# Varying a nanobody against a Brevundimonas PIN domain

The target is a PIN domain-containing protein from Brevundimonas.

Target sequence: MIHLDTQVVAWLYLRKTKNLSDVAKRLLRRSGAPVISPLVVVELEILTELGRINPPSVPDMIAALEDQIGLVQSDASMSAVAQAACRFGWTRDPFDRLIVANAMADGARLITADQMILRHFDQAVW

Starting nanobody, numbered sequentially along the chain: QVQLVESGGGLVQPGGSLRLSCAASGRGFEKDTMNWVRQPPGKGLEWVSGIYYRNGFQVYADSVEGRFTIIRDNDKKMVYLQMTSLKTEDTAVYYCAKDPLLELLDGGGLDSEGQGTQVTVSS

Co-folded model of the target and the binder:
């Protein structure tokens, strides 16, 4: 099972696939339906509100990736994710922390280019 | 099955403009993104631009952003590529294609479904 962080989702939608590592591309091709935390959806909405990305609609963005690569959202309970988030303290960024914790709750690897996550989360890959 | 016919290519000087057209026939046009890919002389296919069916959102390769505009007319089943500020490196056969996302992840095995239209940018 493979999770994606917010940046990878944005790059896929924008067709910026040259930004992805060879490992990330291989995992996306071979690992079945990629999974996101629902918190990735929330972060995409906030980034859109701040003008850092400009999709017309985050729901349409998610629907397009569902159609194209089978993207699904994690069904891990909020309490399970919160409990996993309490098991580490190397980040105080709430989105990074909860997205990593959601991957932990699902027993999944996380595709991310974030160097702090790669350094501290054994299941982070790039 | 969808058939795609490209047209509008030609010879143009650097700084010039062209508009490419892609006529689609058959079914399935409305469910996918539509895209332009190009094959420069002696090179593999590269993705240029795409347009999403659901909301008309346009995406571009870095090399053409700000110079090219993709346009979709669902009623006529047409996709256009308006090219401006053309450069010699834009010389290629241009194809329209369905969404290449999985092929882009494969590292360069893009698929083209049309016959293509030649664009030549030279002095």
């Amino acid at each position: 099972m493979i999770h994606l962080d917010t940046q990878v989702v944005a790059w896929l939608y924008l067709r910026k696939t040259k930004n992805l590592s060879d490992v990330a591309k291989r995992l996306l091709r071979r690992s079945g339906a990629p999974v996101i935390s629902p918190l990735v959806v929330v972060e995409l909405e906030i980034l859109t509100e701040l003008g850092r990305i400009n999709p017309p609609s985050v729901p349409d963005m998610i629907a397009a990736l569902e159609d194209q690569i089978g993207l699904v959202q994690s069904d891990a309970s909020m309490s399970a994710v919160a409990q996993a988030a309490c098991r580490f303290g190397w980040t105080r960024d709430p989105f990074d922390r909860l997205i990593v914790a959601n991957a932990m709750a699902d027993g999944a690897r996380l595709i991310t280019a974030d160097q702090m996550i790669l350094r501290h989360f054994d299941q982070a890959v790039w | 099955q969808v058939q795609l016919v490209e047209s509008g290519g030609g010879l143009v000087q650097p700084g010039g403009s062209l508009r490419l057209s892609c006529a689609a026939s058959g079914r399935g046009f409305e469910k996918d993104t539509m895209n332009w890919v190009r094959q420069p002389p002696g090179k593999g296919l590269e993705w240029v631009s795409g347009i999403y069916y659901r909301n008309g959102f346009q995406v571009y390769a870095d090399s053409v952003e700000g110079r090219f505009t993709i346009i979709r007319d669902n009623d006529k089943k047409m996709v256009y590529l308006q090219m401006t500020s053309l450069k010699t490196e834009d010389t290629a056969v241009y194809y329209c294609a369905k969404d290449p996302l999985l092929e882009l992840l494969d590292g360069g095995g893009l698929d083209s479904e049309g016959q293509g239209t030649q664009v030549t940018v030279s002095s």

All structures and binding effects here are computed predictions, not measurements.

## The binder's leucines and aromatic rings

Step 1 is L101->W/L104->N. Binder L101 rests against target R15 and I69, and L104 against target T17. Adding these mutations should make binding much weaker. The variant cannot be placed reliably on the target, so any reason is an inference: tryptophan may be too bulky, and asparagine gives up nonpolar surface.

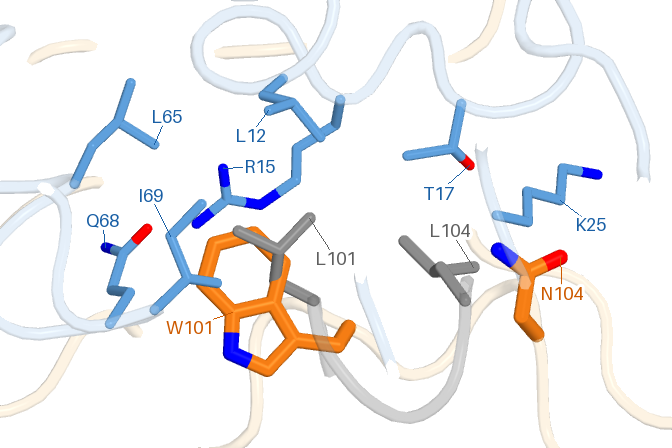
L101->W/L104->N overlaid on the earlier pose near target R15, T17 and I69, with old side chains gray, new ones orange and target residues blue. Dashes in these pictures mark polar contacts in a single prediction; only those that persist from model to model count as bonds in the text.

Step 2 is F57->M/L105->I. Binder F57 covers target Y13, L14 and N54 through P56, while L105 meets target T17, L28 and R29, with a backbone hydrogen bond to the last. In a word, the prediction is worse. No dependable pose emerges, but both swaps stay hydrophobic, suggesting that shape also matters.

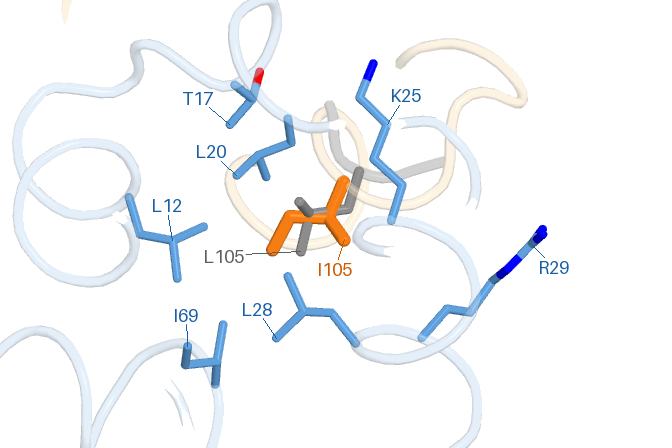
L105->I beside target T17, L28 and R29.

Step 3 is Y52->S/D99->S. Binder Y52 lies against target Y13 and A64 and hydrogen-bonds to target R15 and the Y13 backbone. Binder D99 forms a salt bridge with target R15 and touches target Q68. There is reason to expect much weaker binding. The new geometry is uncertain, though serines are probably too short to keep these interactions.

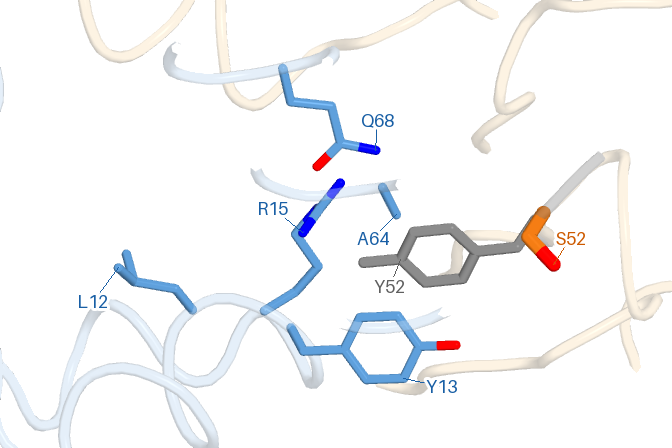
Y52->S overlaid on the earlier pose near target Y13, R15 and A64.

Step 4, Y52->F/F57->V, changes both binder rings that touch target Y13. The computed verdict is strongly detrimental, with no trustworthy pose. Phenylalanine lacks tyrosine's hydrogen-bonding hydroxyl and valine covers less surface than a ring, so either loss could be responsible.

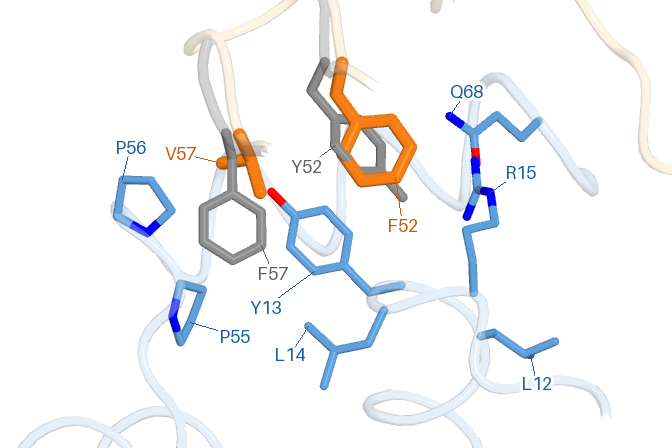
Y52->F/F57->V overlaid on the earlier pose near target Y13, L14, R15 and P56.

Step 5, F57->V/L101->D, alters the ring over target Y13 and L14 and the leucine against target R15 and I69. The pair should weaken binding greatly, so the starting design remains the baseline. The contacts are unresolved, but burying a charge beside target I69 may compound the loss of the ring.

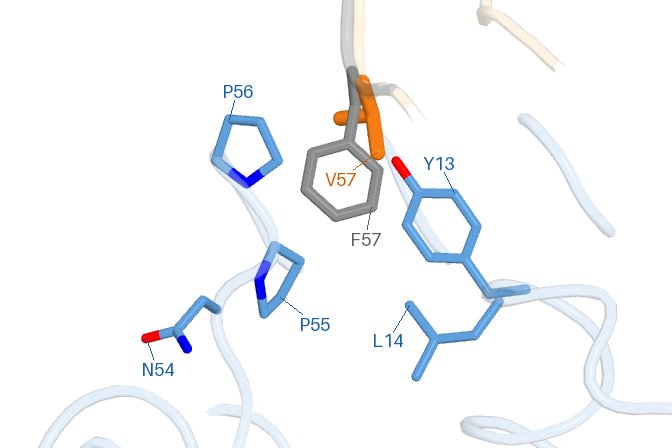
F57->V overlaid on the earlier pose near target Y13, L14 and P56.

## The flanks at target P56, R29 and D67

Step 6 is N55->D/D106->A. Binder N55 touches target P56, and D106 forms a salt bridge with target R29. The prediction, in a word, is better, and this becomes the baseline. Binder D55 keeps target P56, hydrogen-bonds to target Y13 and meets the like-charged target D60. Binder A106 only grazes target R29, while binder T33 gains a hydrogen bond to target Q68. The new bonds may outweigh the repulsion and the lost bridge, though neither mutation is tested alone.

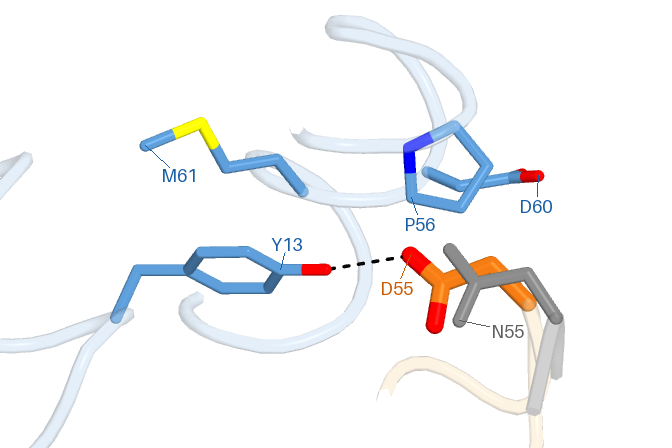
N55->D beside target Y13, P56 and D60.

Step 7 is R54->F/L101->F. Binder R54 pairs with target D67 and touches target A63, while L101 sits against target R15 and I69. Binding is expected to be much weaker than the baseline's, and the variant finds no convincing placement. Phenylalanine cannot form the salt bridge at 54 and may crowd the space at 101.

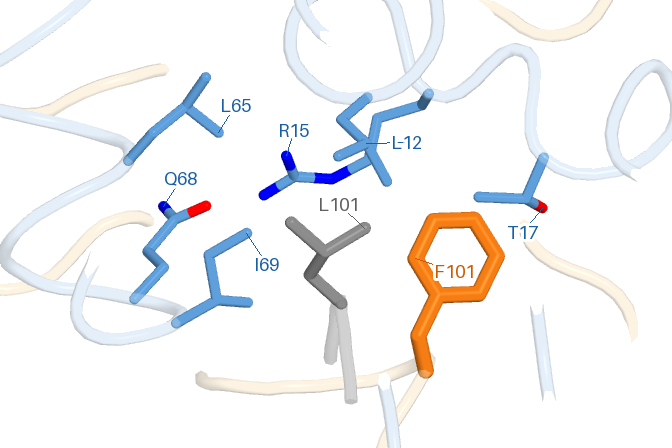
L101->F overlaid on the earlier pose near target R15, Q68 and I69.

## Around target Y13, R15 and Q68

Step 8 is N35->W/Y52->D. Binder N35 just brushes target R15, whereas Y52 both contacts and hydrogen-bonds to target Y13 and R15. The modelled verdict is severely detrimental. With no reliable structure, plausible causes are the missing tyrosine ring and the added bulk at 35.

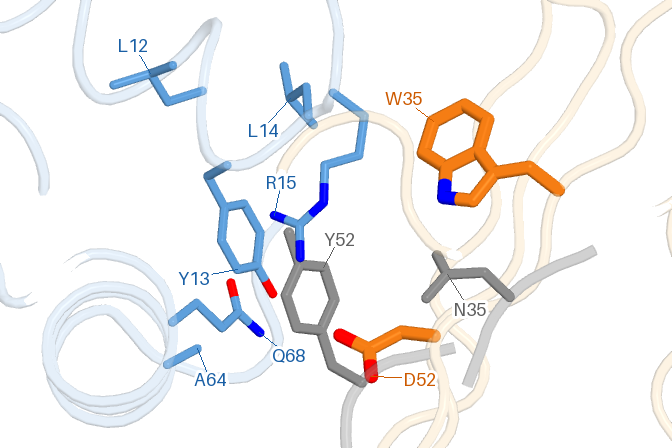
N35->W/Y52->D near target Y13, R15 and A64.

Step 9, Y52->I/D55->E, changes two binder residues that hydrogen-bond to target Y13. Adding the pair should make binding far weaker. The pose is uncertain, but isoleucine's side chain cannot hydrogen-bond, and the longer glutamate may misplace its charge near target D60.

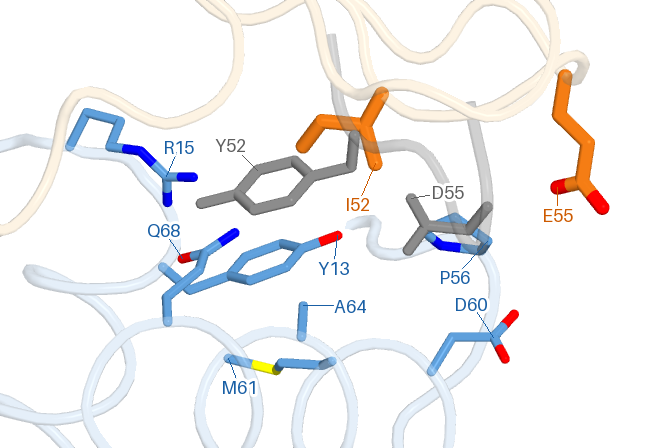
Y52->I/D55->E near target Y13, R15, P56 and D60.

Step 10 is T33->L/L101->Y. Binder T33 hydrogen-bonds to target Q68, and L101 leans on target R15 and I69. Summed up, the prediction is much worse, again without a dependable pose. Leucine removes the hydroxyl at 33, and another aromatic at 101 fares poorly, which hints at limited room there.

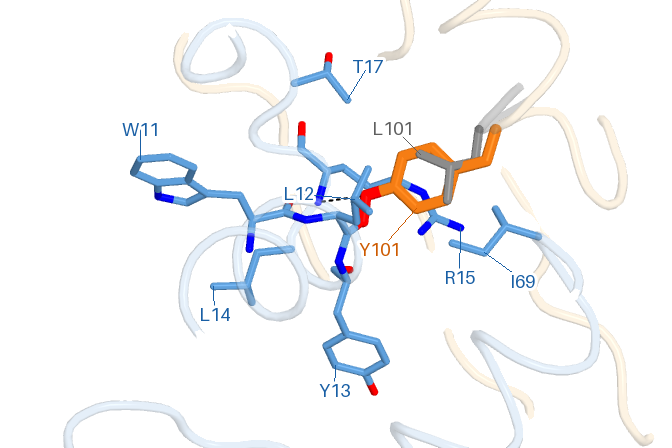
L101->Y near target L12, R15 and I69.

## Along the binder's CDR2 and CDR3 loops

Step 11 is Y53->S/P100->V. Binder Y53 makes no lasting contact with the target, and P100 only skims target R15. There is reason to expect stronger binding, and both mutations join the baseline. Neither new residue engages the target steadily. Elsewhere, binder R54 reaches target A64, binder D55 loses its close charge repulsion with target D60, and binder L105 loses its backbone bond to target R29. The loops may settle differently, but direct contacts do not explain the gain.

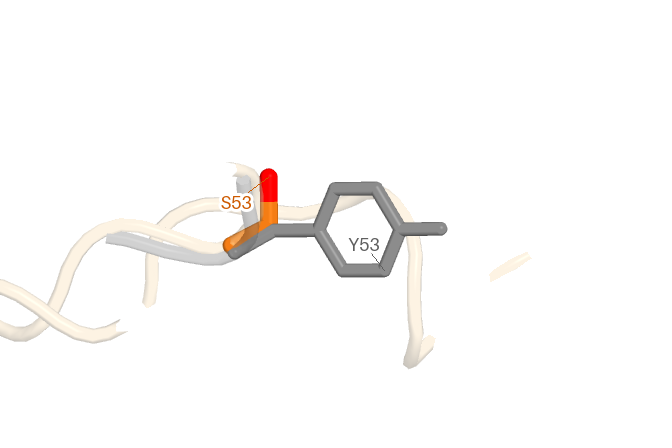
Y53->S, with no target residue near enough to draw.

Step 12 is D55->N/L102->G. Binder D55 hydrogen-bonds to target Y13 and touches target P56 and D60. Binder L102 meets target I69 and has a backbone hydrogen bond to target R29. The computed verdict is detrimental. Binder N55 keeps target P56 but bonds to target D60 instead of Y13, and G102 loses steady contact. Binder R54 leaves target A64, while L105 regains its bond to target R29. Lost leucine packing, a floppier loop or the exchanged hydrogen bond could each contribute.

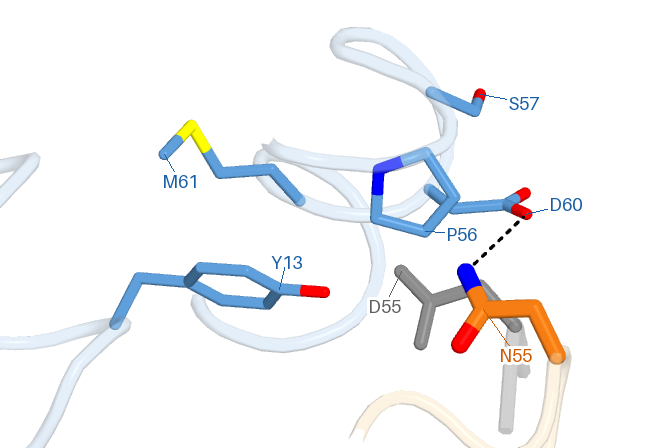
D55->N beside target Y13, P56 and D60.

Step 13 is Y52->A/E103->R. Binder Y52 nestles among target Y13, R15 and A64, while E103 scarcely reaches target R29. These mutations should make binding much weaker. Neither replacement holds a contact. Binder D55 loses its bond to target Y13 and again nears the charge of target D60, and R54 leaves target A64, although L105 recovers its bond to target R29. The tyrosine probably supports its neighbours too, but the arginine may share the blame.

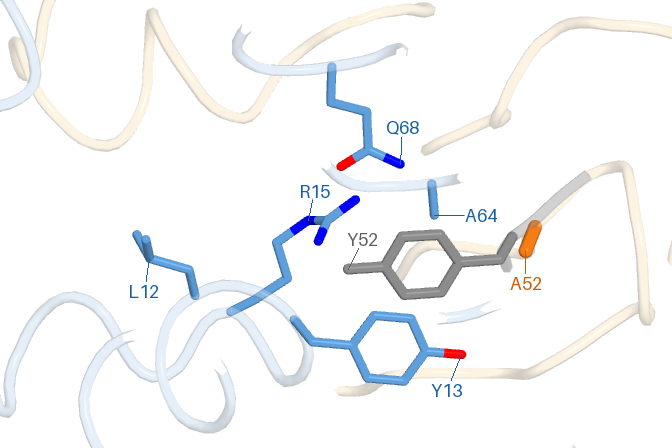
Y52->A near target Y13, R15 and A64.

Step 14, G107->E/D111->T, changes two binder positions with no persistent target contact. In a word, the prediction is better, and the variant becomes the baseline. Binder E107 makes glancing contact with target R29, and T111 has no steady partner. Attraction between glutamate and arginine may help, though the contacts explain little.

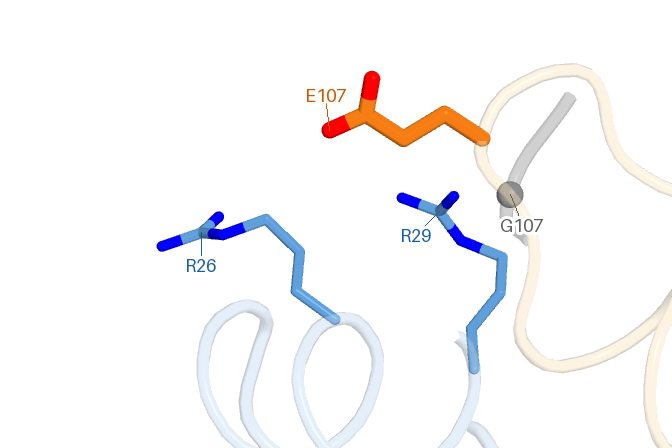
G107->E near target R26 and R29.

Step 15 is D55->W/D99->H. Binder D55 contacts target Y13, P56 and D60, and in this baseline D99 rests against target Q68. There is reason to expect far weaker binding, so the baseline stands. No reliable pose results. Tryptophan may crowd the site where aspartate hydrogen-bonds, and histidine removes a negative charge from a binder facing target R15.

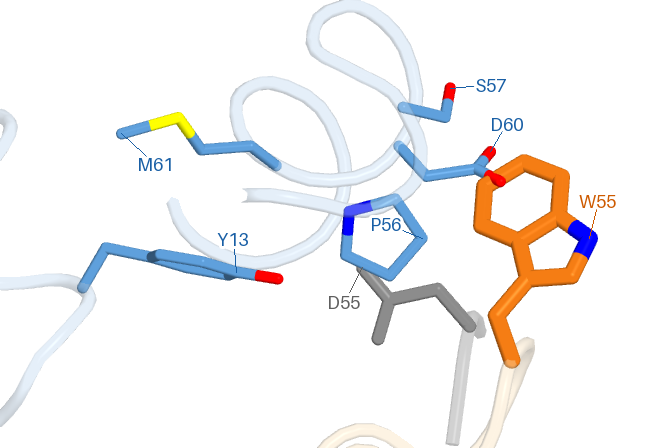
D55->W overlaid on the earlier pose near target Y13, P56 and D60.

## The whole interface

The best design is that of step 14, carrying Y53->S/N55->D/P100->V/D106->A/G107->E/D111->T. It is predicted to bind far better than the start, with moderate confidence in its modelled interface.

Final sequence: QVQLVESGGGLVQPGGSLRLSCAASGRGFEKDTMNWVRQPPGKGLEWVSGIYSRDGFQVYADSVEGRFTIIRDNDKKMVYLQMTSLKTEDTAVYYCAKDVLLELLAEGGLTSEGQGTQVTVSS

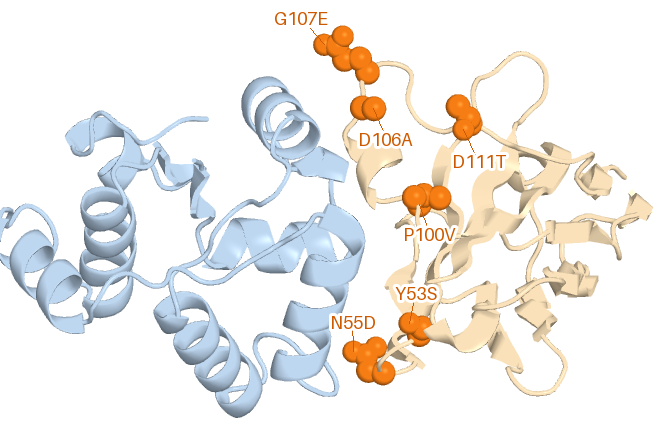
The final complex, with the target pale blue, the binder pale orange and side chains that differ from the start as orange spheres.

The predictions favor tyrosine at binder position 52 and phenylalanine at 57, covering target Y13 through R15, with the tyrosine also supplying hydrogen bonds. They favor binder leucines at 101 and 102 against target I69, and at 104 and 105 around target T17. Polar contacts surround this core: binder D55 with target Y13, binder T33 with target Q68, and salt bridges from binder R54 and D62 to target D67 and K16, respectively.

Because every step pairs mutations, individual preferences remain inferences. Still, the predictions argue against replacing binder Y52, F57 or D99, putting an aromatic or acidic residue at 101, or enlarging D55. They favor keeping the core intact and adjusting the loop positions at its edges.